# Antibody Fv variants against a Sphaerisporangium phosphopantetheine-binding protein

Target, the phosphopantetheine-binding protein or a domain of it: MEKRVGEIWKDVLGVSPGETNATFSELGGRGMSALRIVARIQDELGVRVEVGDLFEHQRLDSFVRHVMTRARSVPPADERAE

Starting heavy (HC) and light (LC) chains, each numbered sequentially: VH: EVQLQESGPSLVKPSQTLSLTCSVTGDSLTRGVWSWIRKFPGNKLEYMGYIDLNGDTFYHPSLKSRISITRDTSKNQYYLQLNSVTTEDTATYYCARGVYIYWGQGTSVTVSS VL: DIVLTQSPATLSVTPGDSVSLSCRASQSVSINLHWYQQKSHESPRLLIKYATMLESGIPSRFSGSGSGTDFTLSINSVETEDFGMYFCQQLKTDPLTFGGGTKLEIK

Folding the sequences together gives this model.
């Protein structure tokens, strides 16, 4: 799960090798990219996270920890952007 | 269930501004990405642009000089304005929601003298 | 812009046939490709997400494959309700773009 969240983040934001420590905002993250990340996490992993979580957890490692916490504490509900 | 419904004129004269409204039920505009897409005669689809949950917009570069997408969150409506239309803007216009796209019914707009 | 080229432009088949529709991207979109169906006088309907993921409520005779630049939508044993237009769409890079479509029609 942690590995897959990282892959989704990198795919959506277009992370280059030299950008492994860049924040969501430094990578050009906006509402569309946040929605793409959370929708894909919900579809692939069944974990509900909120778009605002990308703006509060700007670093990949912090965001991954947040997703893991949400996976343990909230029953799945379909609240995708679509 | 999310539903989107386009409304506006079906006939617009060249050089005028095309104005369309998307009325949304079943979800708030402050959640998601809200798009305008059009289908030309001959079945070609063009993604015109979107407004996101924060009110930030993106416009197709070929339209950037004459397109505006705005919203009224209190009415749960978002809008398309396309300035200086020509006959090449004749199309069916769709409002659409999300990253995997949920579509409205579409509204046919003809640009003709 | 990423250009999506769909082939064939038209595919004529008899109900019960199995078919494959192609979508080729001008540059890699990874798995960020979706498939839509549009029947006459209807809005497009999402079939496949992220190249391979079947959307809820879509019949299992639909499947998707591919990544990078070459993608395929497969319909196993075409039914009469399957005739119409099929579009691919990429969500990797703005502006979002669609393929030119494949018309699936009865032979």
């Amino acid at each position: 799960m942690e590995k897959r969240v990282g892959e989704i983040w990198k795919d959506v934001l277009g992370v280059s090798p030299g950008e492994t420590n860049a924040t969501f905002s430094e990578l050009g993250g906006r509402g569309m990219s946040a929605l793409r990340i959370v929708a894909r996490i919900q579809d692939e992993l069944g974990v509900r996270v909120e778009v605002g979580d990308l703006f509060e957890h700007q670093r990949l490692d912090s965001f991954v920890r947040h997703v893991m916490t949400r996976a343990r504490s909230v029953p799945p509900a379909d609240e995708r952007a679509e | 269930e999310v539903q989107l419904q386009e409304s506006g004129p079906s006939l617009v004269k060249p050089s005028q501004t095309l104005s369309l409204t998307c009325s949304v039920t079943g979800d708030s505009l402050t959640r998601g990405v809200w798009s305008w897409i059009r289908k030309f005669p001959g079945n070609k689809l063009e993604y015109m642009g979107y407004i996101d949950l924060n009110g930030d917009t993106f416009y197709h570069p070929s339209l950037k000089s004459r397109i505006s997408i705005t919203r009224d969150t209190s009415k749960n409506q978002y809008y398309l304005q396309l300035n200086s239309v020509t006959t090449e803007d004749t199309a069916t216009y769709y409002c659409a929601r999300g990253v995997y796209i949920y579509w409205g019914q579409g509204t046919s707009v003809t640009v003709s003298s | 812009d990423i250009v999506l080229t769909q082939s064939p432009a038209t595919l004529s088949v008899t109900p019960g046939d199995s078919v494959s529709l192609s979508c080729r991207a001008s540059q890699s979109v990874s798995i960020n490709l979706h498939w839509y169906q549009q029947k006459s006088h209807e809005s497009p309907r999402l079939l496949i997400k992220y190249a391979t993921m079947l959307e809820s409520g879509i019949p299992s005779r639909f499947s998707g494959s591919g990544s990078g630049t070459d993608f395929t939508l497969s319909i196993n044993s075409v039914e009469t309700e399957d005739f119409g237009m099929y579009f691919c769409q990429q969500l990797k890079t703005d502006p979002l773009t669609f393929g030119g479509g494949t018309k699936l029609e009865i032979k």

All structures and binding effects here come from computation rather than measurement.

## Contacts at target Asp43, Met32 and Leu35

With HC Tyr100Ser + LC Lys49Met + LC Tyr50Asp, the complex is predicted to be much more loosely bound. In the starting design, HC Tyr100 rests against target Ala39 and hydrogen-bonds to target Asp43, LC Lys49 forms a salt bridge with that aspartate, and LC Tyr50 lies against target Arg40. The variant has no reliable placement, plausibly because it gives up two rings and a complementary charge at once.

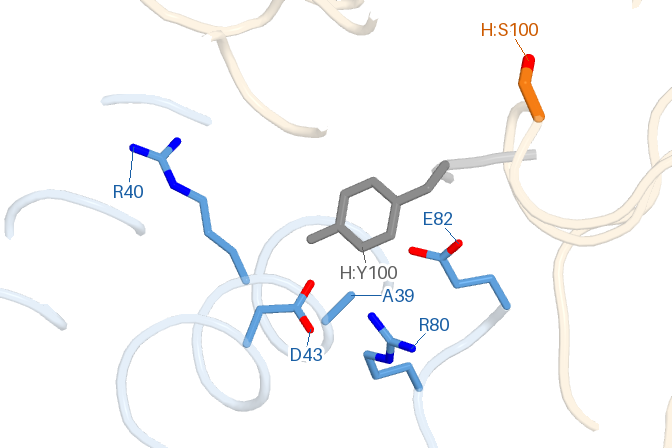
HC Tyr100Ser on the earlier pose, with the old side chain gray, the new one orange, and target residues including Ala39, Arg40 and Asp43 blue. Each close-up shows one of several predicted models, with close polar atoms joined by dashes; the text goes by what most predictions agree on, which may be fewer bonds.

Against the target, LC Leu96Phe makes for an essentially unchanged binder in the prediction. Leucine only grazes target Met32, whereas the larger phenylalanine settles against it. Aromatic rings generally suit methionine, but this contact brings no clear gain, and leucine stays.

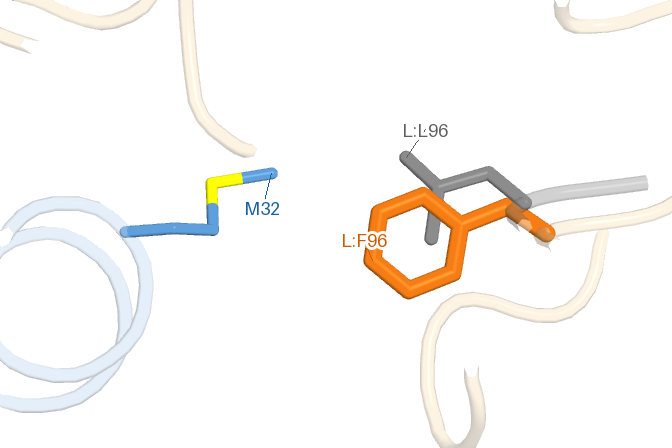
LC Leu96Phe beside target Met32.

The HC Leu53Ala + LC Ser30Asp + LC Ile31Met variant has far weaker predicted binding than the running best. HC Leu53 covers target Gly31, Leu35 and Val51, LC Ile31 meets target Arg40, and LC Ser30 brushes target Asp11. Alanine may leave a hydrophobic gap and aspartate may repel Asp11, but the variant's pose is too uncertain to tell.

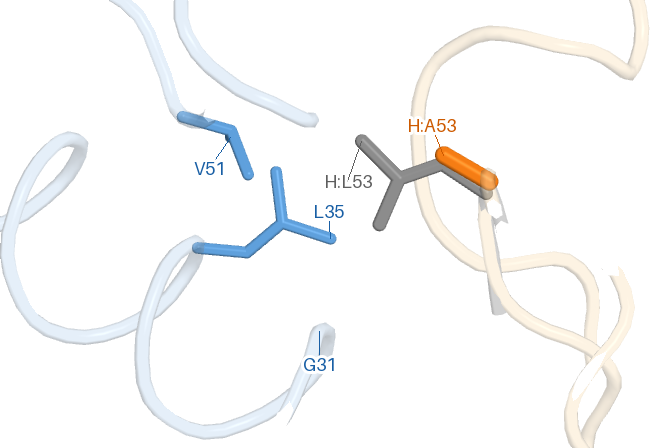
HC Leu53Ala on the earlier pose, with target Gly31, Leu35 and Val51.

## Around target Arg40

With HC Gly98Lys + HC Tyr100Ala + LC Tyr50Asn, modelled binding falls sharply. No dependable pose emerges. HC Gly98 has no lasting target contact to lose, but both tyrosines do. Removing their rings from target Ala39, Asp43 and Arg40 is a likely cost, though the added lysine could also contribute.

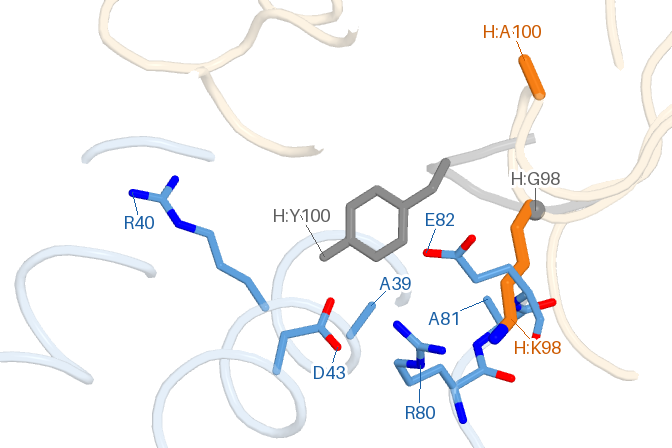
HC Tyr100Ala and HC Gly98Lys on the earlier pose, near target Ala39, Arg40 and Asp43.

LC Ile31Trp + LC Asn32Glu + LC Glu55Asp is predicted to make a much worse binder. LC Ile31 touches target Arg40, LC Asn32 hydrogen-bonds to target Asp11, and LC Glu55 only skims target Arg80. The variant cannot be placed with confidence. Tryptophan may crowd the site, and glutamate puts a negative charge where a neutral amide partnered an acid.

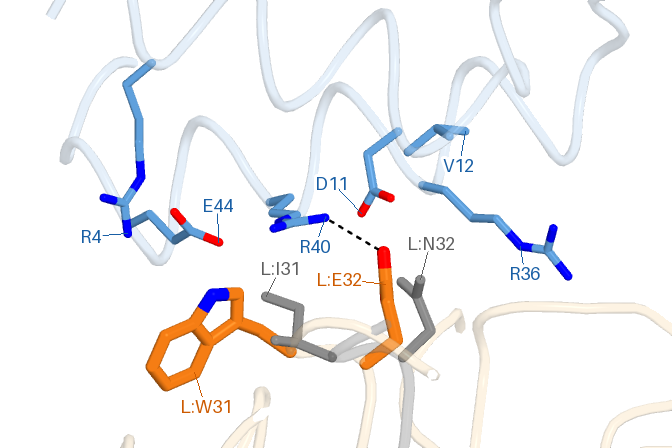
LC Asn32Glu and LC Ile31Trp near target Asp11, Arg36 and Arg40.

For LC Tyr50Lys, computed binding is far weaker than that of the running best. This replacement alone is enough to leave the pose unresolved. Tyrosine offers target Arg40 a flat aromatic face, whereas lysine brings a like charge. Loss of the ring would also fit the earlier aspartate and asparagine variants, although both carry other replacements.

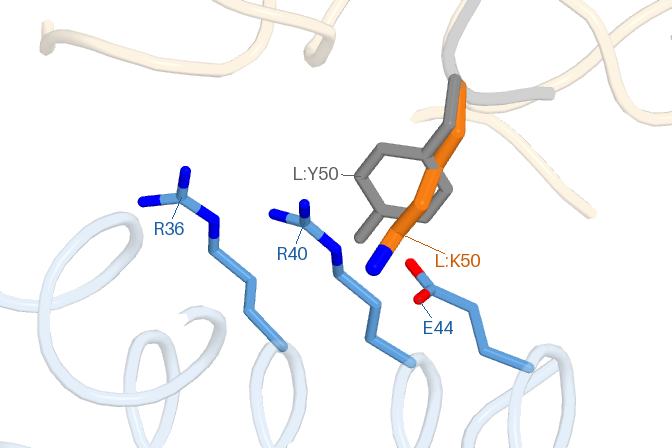
LC Tyr50Lys on the earlier pose, with target Arg36, Arg40 and Glu44.

## The CDR3 loops and their neighbors

With LC Pro95Leu, the modelled complex seems more tightly bound. Neither residue makes a persistent target contact, so the contacts do not explain the gain. Releasing proline's backbone constraint may let LC CDR3 sit differently. This variant becomes the running best.

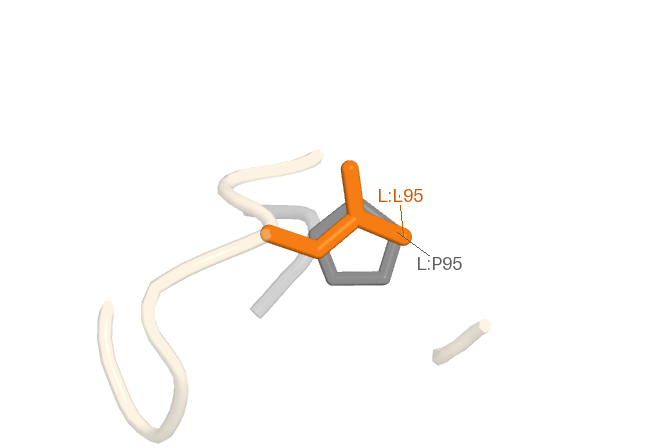
LC Pro95Leu, with no target residue close enough to be drawn.

HC Tyr100Leu makes for a worse binder in the prediction. Tyrosine's contacts with target Ala39 and Asp43 disappear, including the hydrogen bond, and leucine finds no stable partner. Contact with target Gly31 also passes from HC Leu53 to HC Val33. Hydrophobic bulk alone seems insufficient here: like serine and alanine, leucine lacks a ring that carries a hydroxyl out to Asp43.

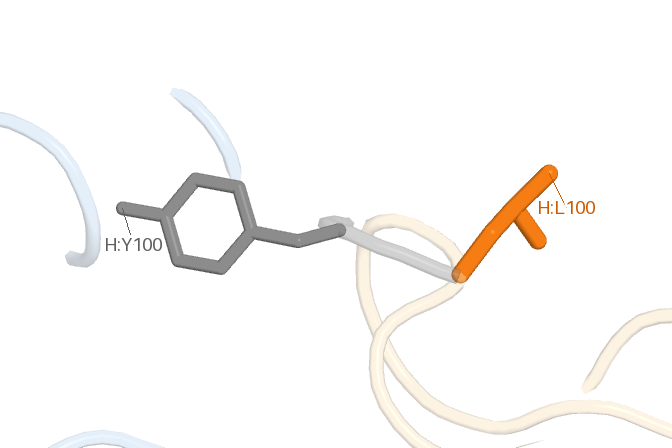
HC Tyr100Leu, with the old binder laid onto the new pose and no target residue close enough to be drawn.

The HC Val33Leu + HC Tyr50Ile variant is expected to bind far more weakly than the running best. Both original residues touch target Met32, and the valine also meets target Leu35. The new pair yields no trustworthy pose despite being hydrophobic, which suggests that this patch is sensitive to shape.

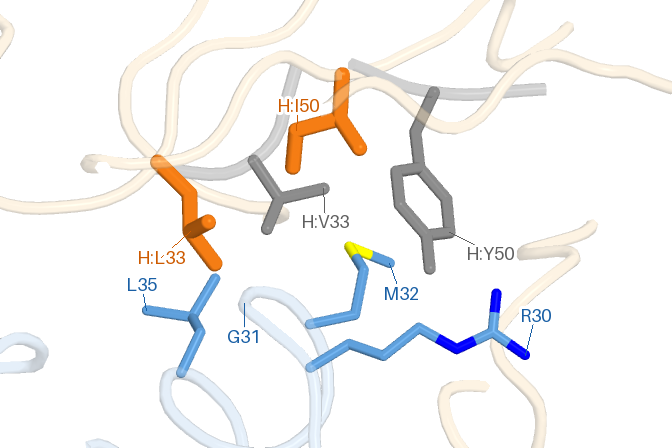
HC Val33Leu and HC Tyr50Ile near target Met32 and Leu35.

With HC Thr30Asn + LC Met53Thr + LC Lys92Arg, the predicted complex is more loosely bound. HC position 30 has no regular contact before or after, while LC Thr53 loses methionine's contact with target Asp43. LC Arg92 keeps a backbone hydrogen bond to target Arg36 and adds a bond to the backbone of target Asp11, but brings its positive charge close to Arg36. LC Asn32 also loses its hydrogen bond to Asp11. The lost contacts and the repulsion could each contribute.

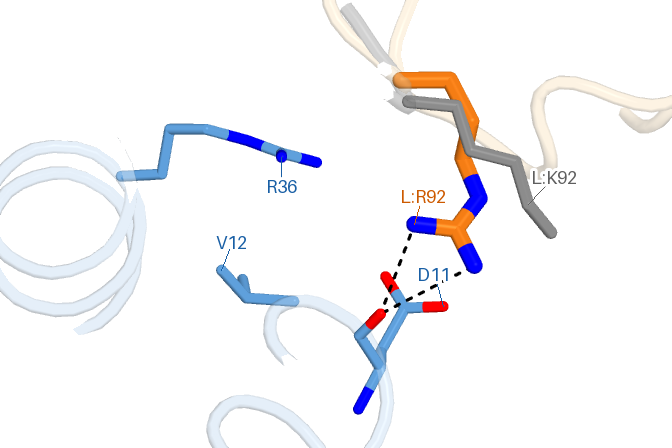
LC Lys92Arg with target Asp11, Val12 and Arg36.

## The Met32 patch and the Asp11–Arg36 edge

HC Tyr50Ile + LC Leu96Thr gives a much poorer predicted binder. The tyrosine lies against target Met32 and the leucine just reaches it. With shorter, branched side chains at both positions, no convincing pose is found. Both variants containing HC Ile50 fare badly, which hints that a ring matters there, though neither isolates it.

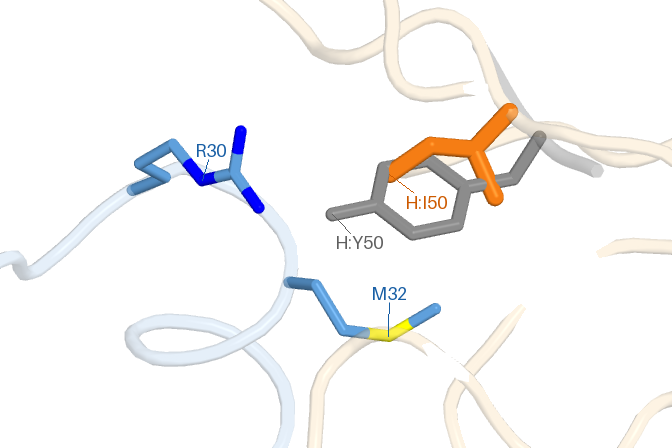
HC Tyr50Ile near target Arg30 and Met32.

For HC Leu53Tyr + LC Asn32Gly, modelled binding is far below that of the running best. HC Leu53 fits against target Gly31 and Val51, and LC Asn32 hydrogen-bonds to target Asp11. The variant's placement is uncertain. Tyrosine may be too large for the leucine's niche, while glycine removes the amide and makes its loop more flexible.

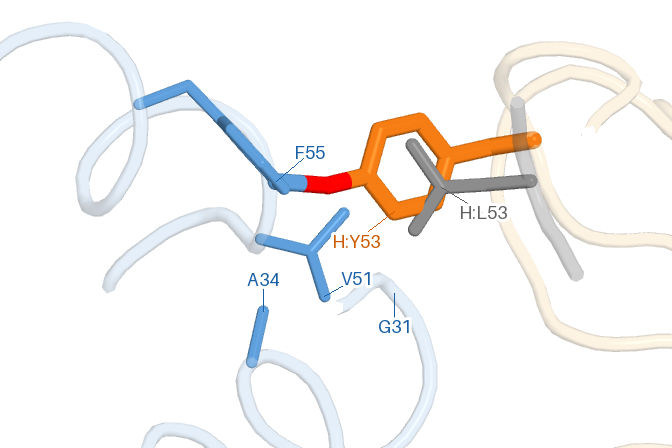
HC Leu53Tyr among target Gly31, Ala34, Val51 and Phe55.

With HC Val33Ala + HC Tyr50Arg, the complex is predicted to be much looser. Again there is no credible pose. Alanine offers less surface than valine to target Met32 and Leu35, and arginine exchanges the ring against Met32 for a flexible, charged chain. Either could disrupt this nonpolar patch.

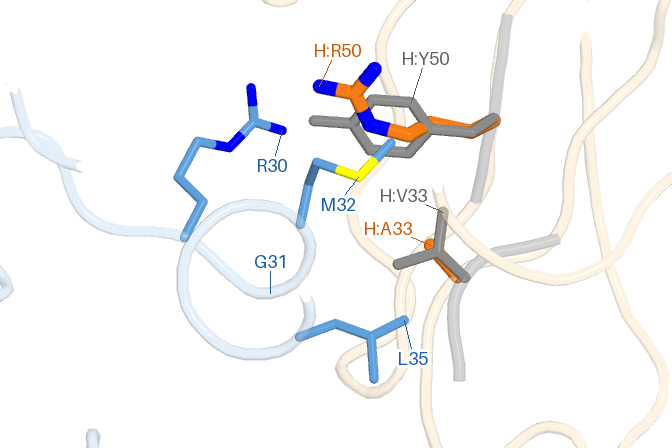
HC Val33Ala and HC Tyr50Arg on the earlier pose, near target Arg30, Met32 and Leu35.

HC Tyr50His + HC Gly98Gln + LC Leu91Asp makes for a better predicted binder. Histidine keeps a ring against target Met32, and glutamine adds a contact with it that glycine lacked. LC Asp91 gives up leucine's packing against target Arg36 but retains the backbone hydrogen bond. Its charge may suit that arginine, although no salt bridge appears. HC Tyr100 loses contact with target Ala39, and LC Asn32 loses its bond to target Asp11. The credit cannot be divided, and all three replacements enter the running best.

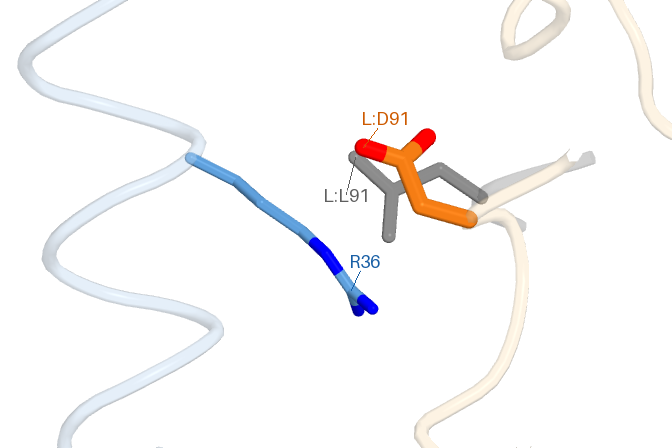
LC Leu91Asp beside target Arg36.

The LC Ser30Thr + LC Leu96Glu variant has much weaker computed binding than the running best. The original residues only lightly touch target Asp11 and Arg36, respectively, so lost contacts explain little. Glutamate might seem a natural partner for Arg36, yet no reliable pose results. Burying another acid near LC Asp91 is one possible cost.

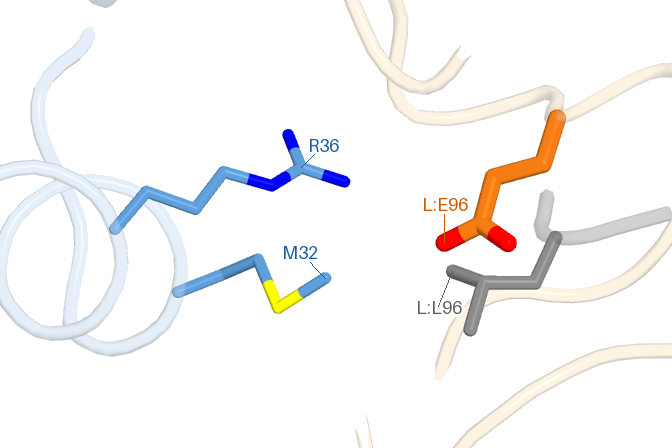
LC Leu96Glu near target Met32 and Arg36.

With HC Gly32Asn + LC Lys92Arg, the modelled complex seems more tightly bound. Asparagine reaches target Leu35, where glycine had no lasting contact, and arginine preserves the salt bridge that lysine makes with target Asp11. The new Leu35 contact may help, but it is not tested alone. LC Lys92Arg also appeared in a variant with weaker predicted binding, so its value may depend on its surroundings. Both replacements are carried forward.

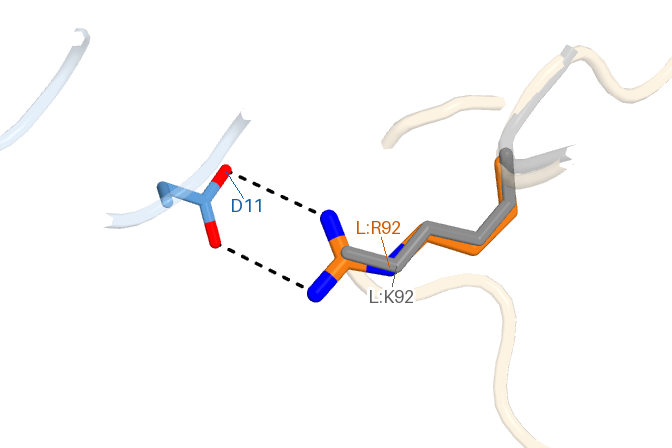
LC Lys92Arg beside target Asp11.

Against the target, HC Thr30Asn + HC Val99Pro is predicted to make a worse binder. HC position 30 again makes no persistent contact. Proline keeps valine's contact with target Leu35 and adds one with target Ala39, so the contacts do not account for the decline. Proline may strain the loop, or the asparagine may carry an indirect cost. Neither is kept.

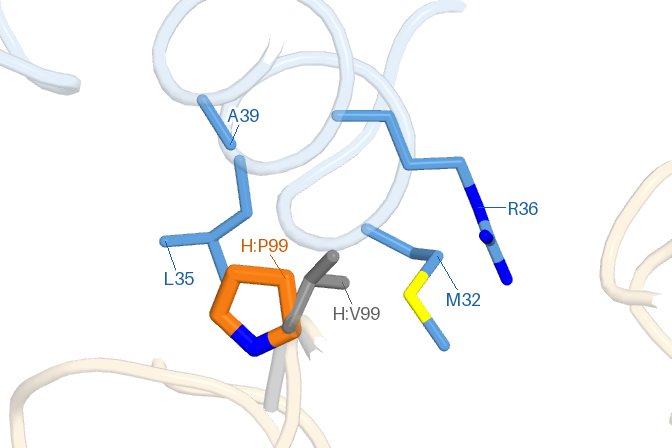
HC Val99Pro near target Met32, Leu35, Arg36 and Ala39.

## The interface as a whole

The best design overall carries HC Gly32Asn + HC Tyr50His + HC Gly98Gln + LC Leu91Asp + LC Lys92Arg + LC Pro95Leu. Its predicted binding is far stronger than that of the starting design, with moderate confidence in the modelled interface.

Final sequences: VH: EVQLQESGPSLVKPSQTLSLTCSVTGDSLTRNVWSWIRKFPGNKLEYMGHIDLNGDTFYHPSLKSRISITRDTSKNQYYLQLNSVTTEDTATYYCARQVYIYWGQGTSVTVSS VL: DIVLTQSPATLSVTPGDSVSLSCRASQSVSINLHWYQQKSHESPRLLIKYATMLESGIPSRFSGSGSGTDFTLSINSVETEDFGMYFCQQDRTDLLTFGGGTKLEIK

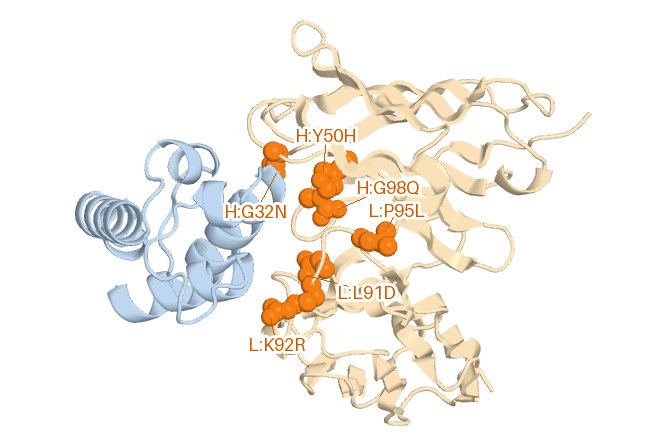
The final complex, with the target pale blue, the binder pale orange and the side chains that differ from the start as orange spheres.

The predictions favor close-fitting, uncharged side chains over the target's nonpolar patch. HC Val33, His50 and Gln98 surround target Met32, and HC Asn32, Val33 and Val99 cover target Leu35. HC Leu53 meets target Gly31 and Val51, while HC Asp52 hydrogen-bonds to the Gly31 backbone. A ring at HC 50 and medium-sized aliphatic residues at HC 33 and 53 look preferable, though that evidence comes from combined replacements.

The clearest preferences are for tyrosine at LC 50, against target Arg40, and at HC 100, against target Ala39 and Asp43. Elsewhere, the favored design matches the target's charges. LC Lys49 pairs with target Asp43, which LC Met53 also touches, and LC Arg92 pairs with target Asp11. Target Arg36 forms a salt bridge with LC Asp94 and backbone hydrogen bonds with LC Asp91 and Thr93. Away from direct contact, leucine is favored over proline at LC 95.

The predictions argue against removing either tyrosine ring or placing lysine opposite target Arg40 and, less directly, against charged residues at HC 50 or LC 96. An extra contact alone is a poor guide, since neither LC Phe96 nor the variant carrying HC Pro99 improves predicted binding.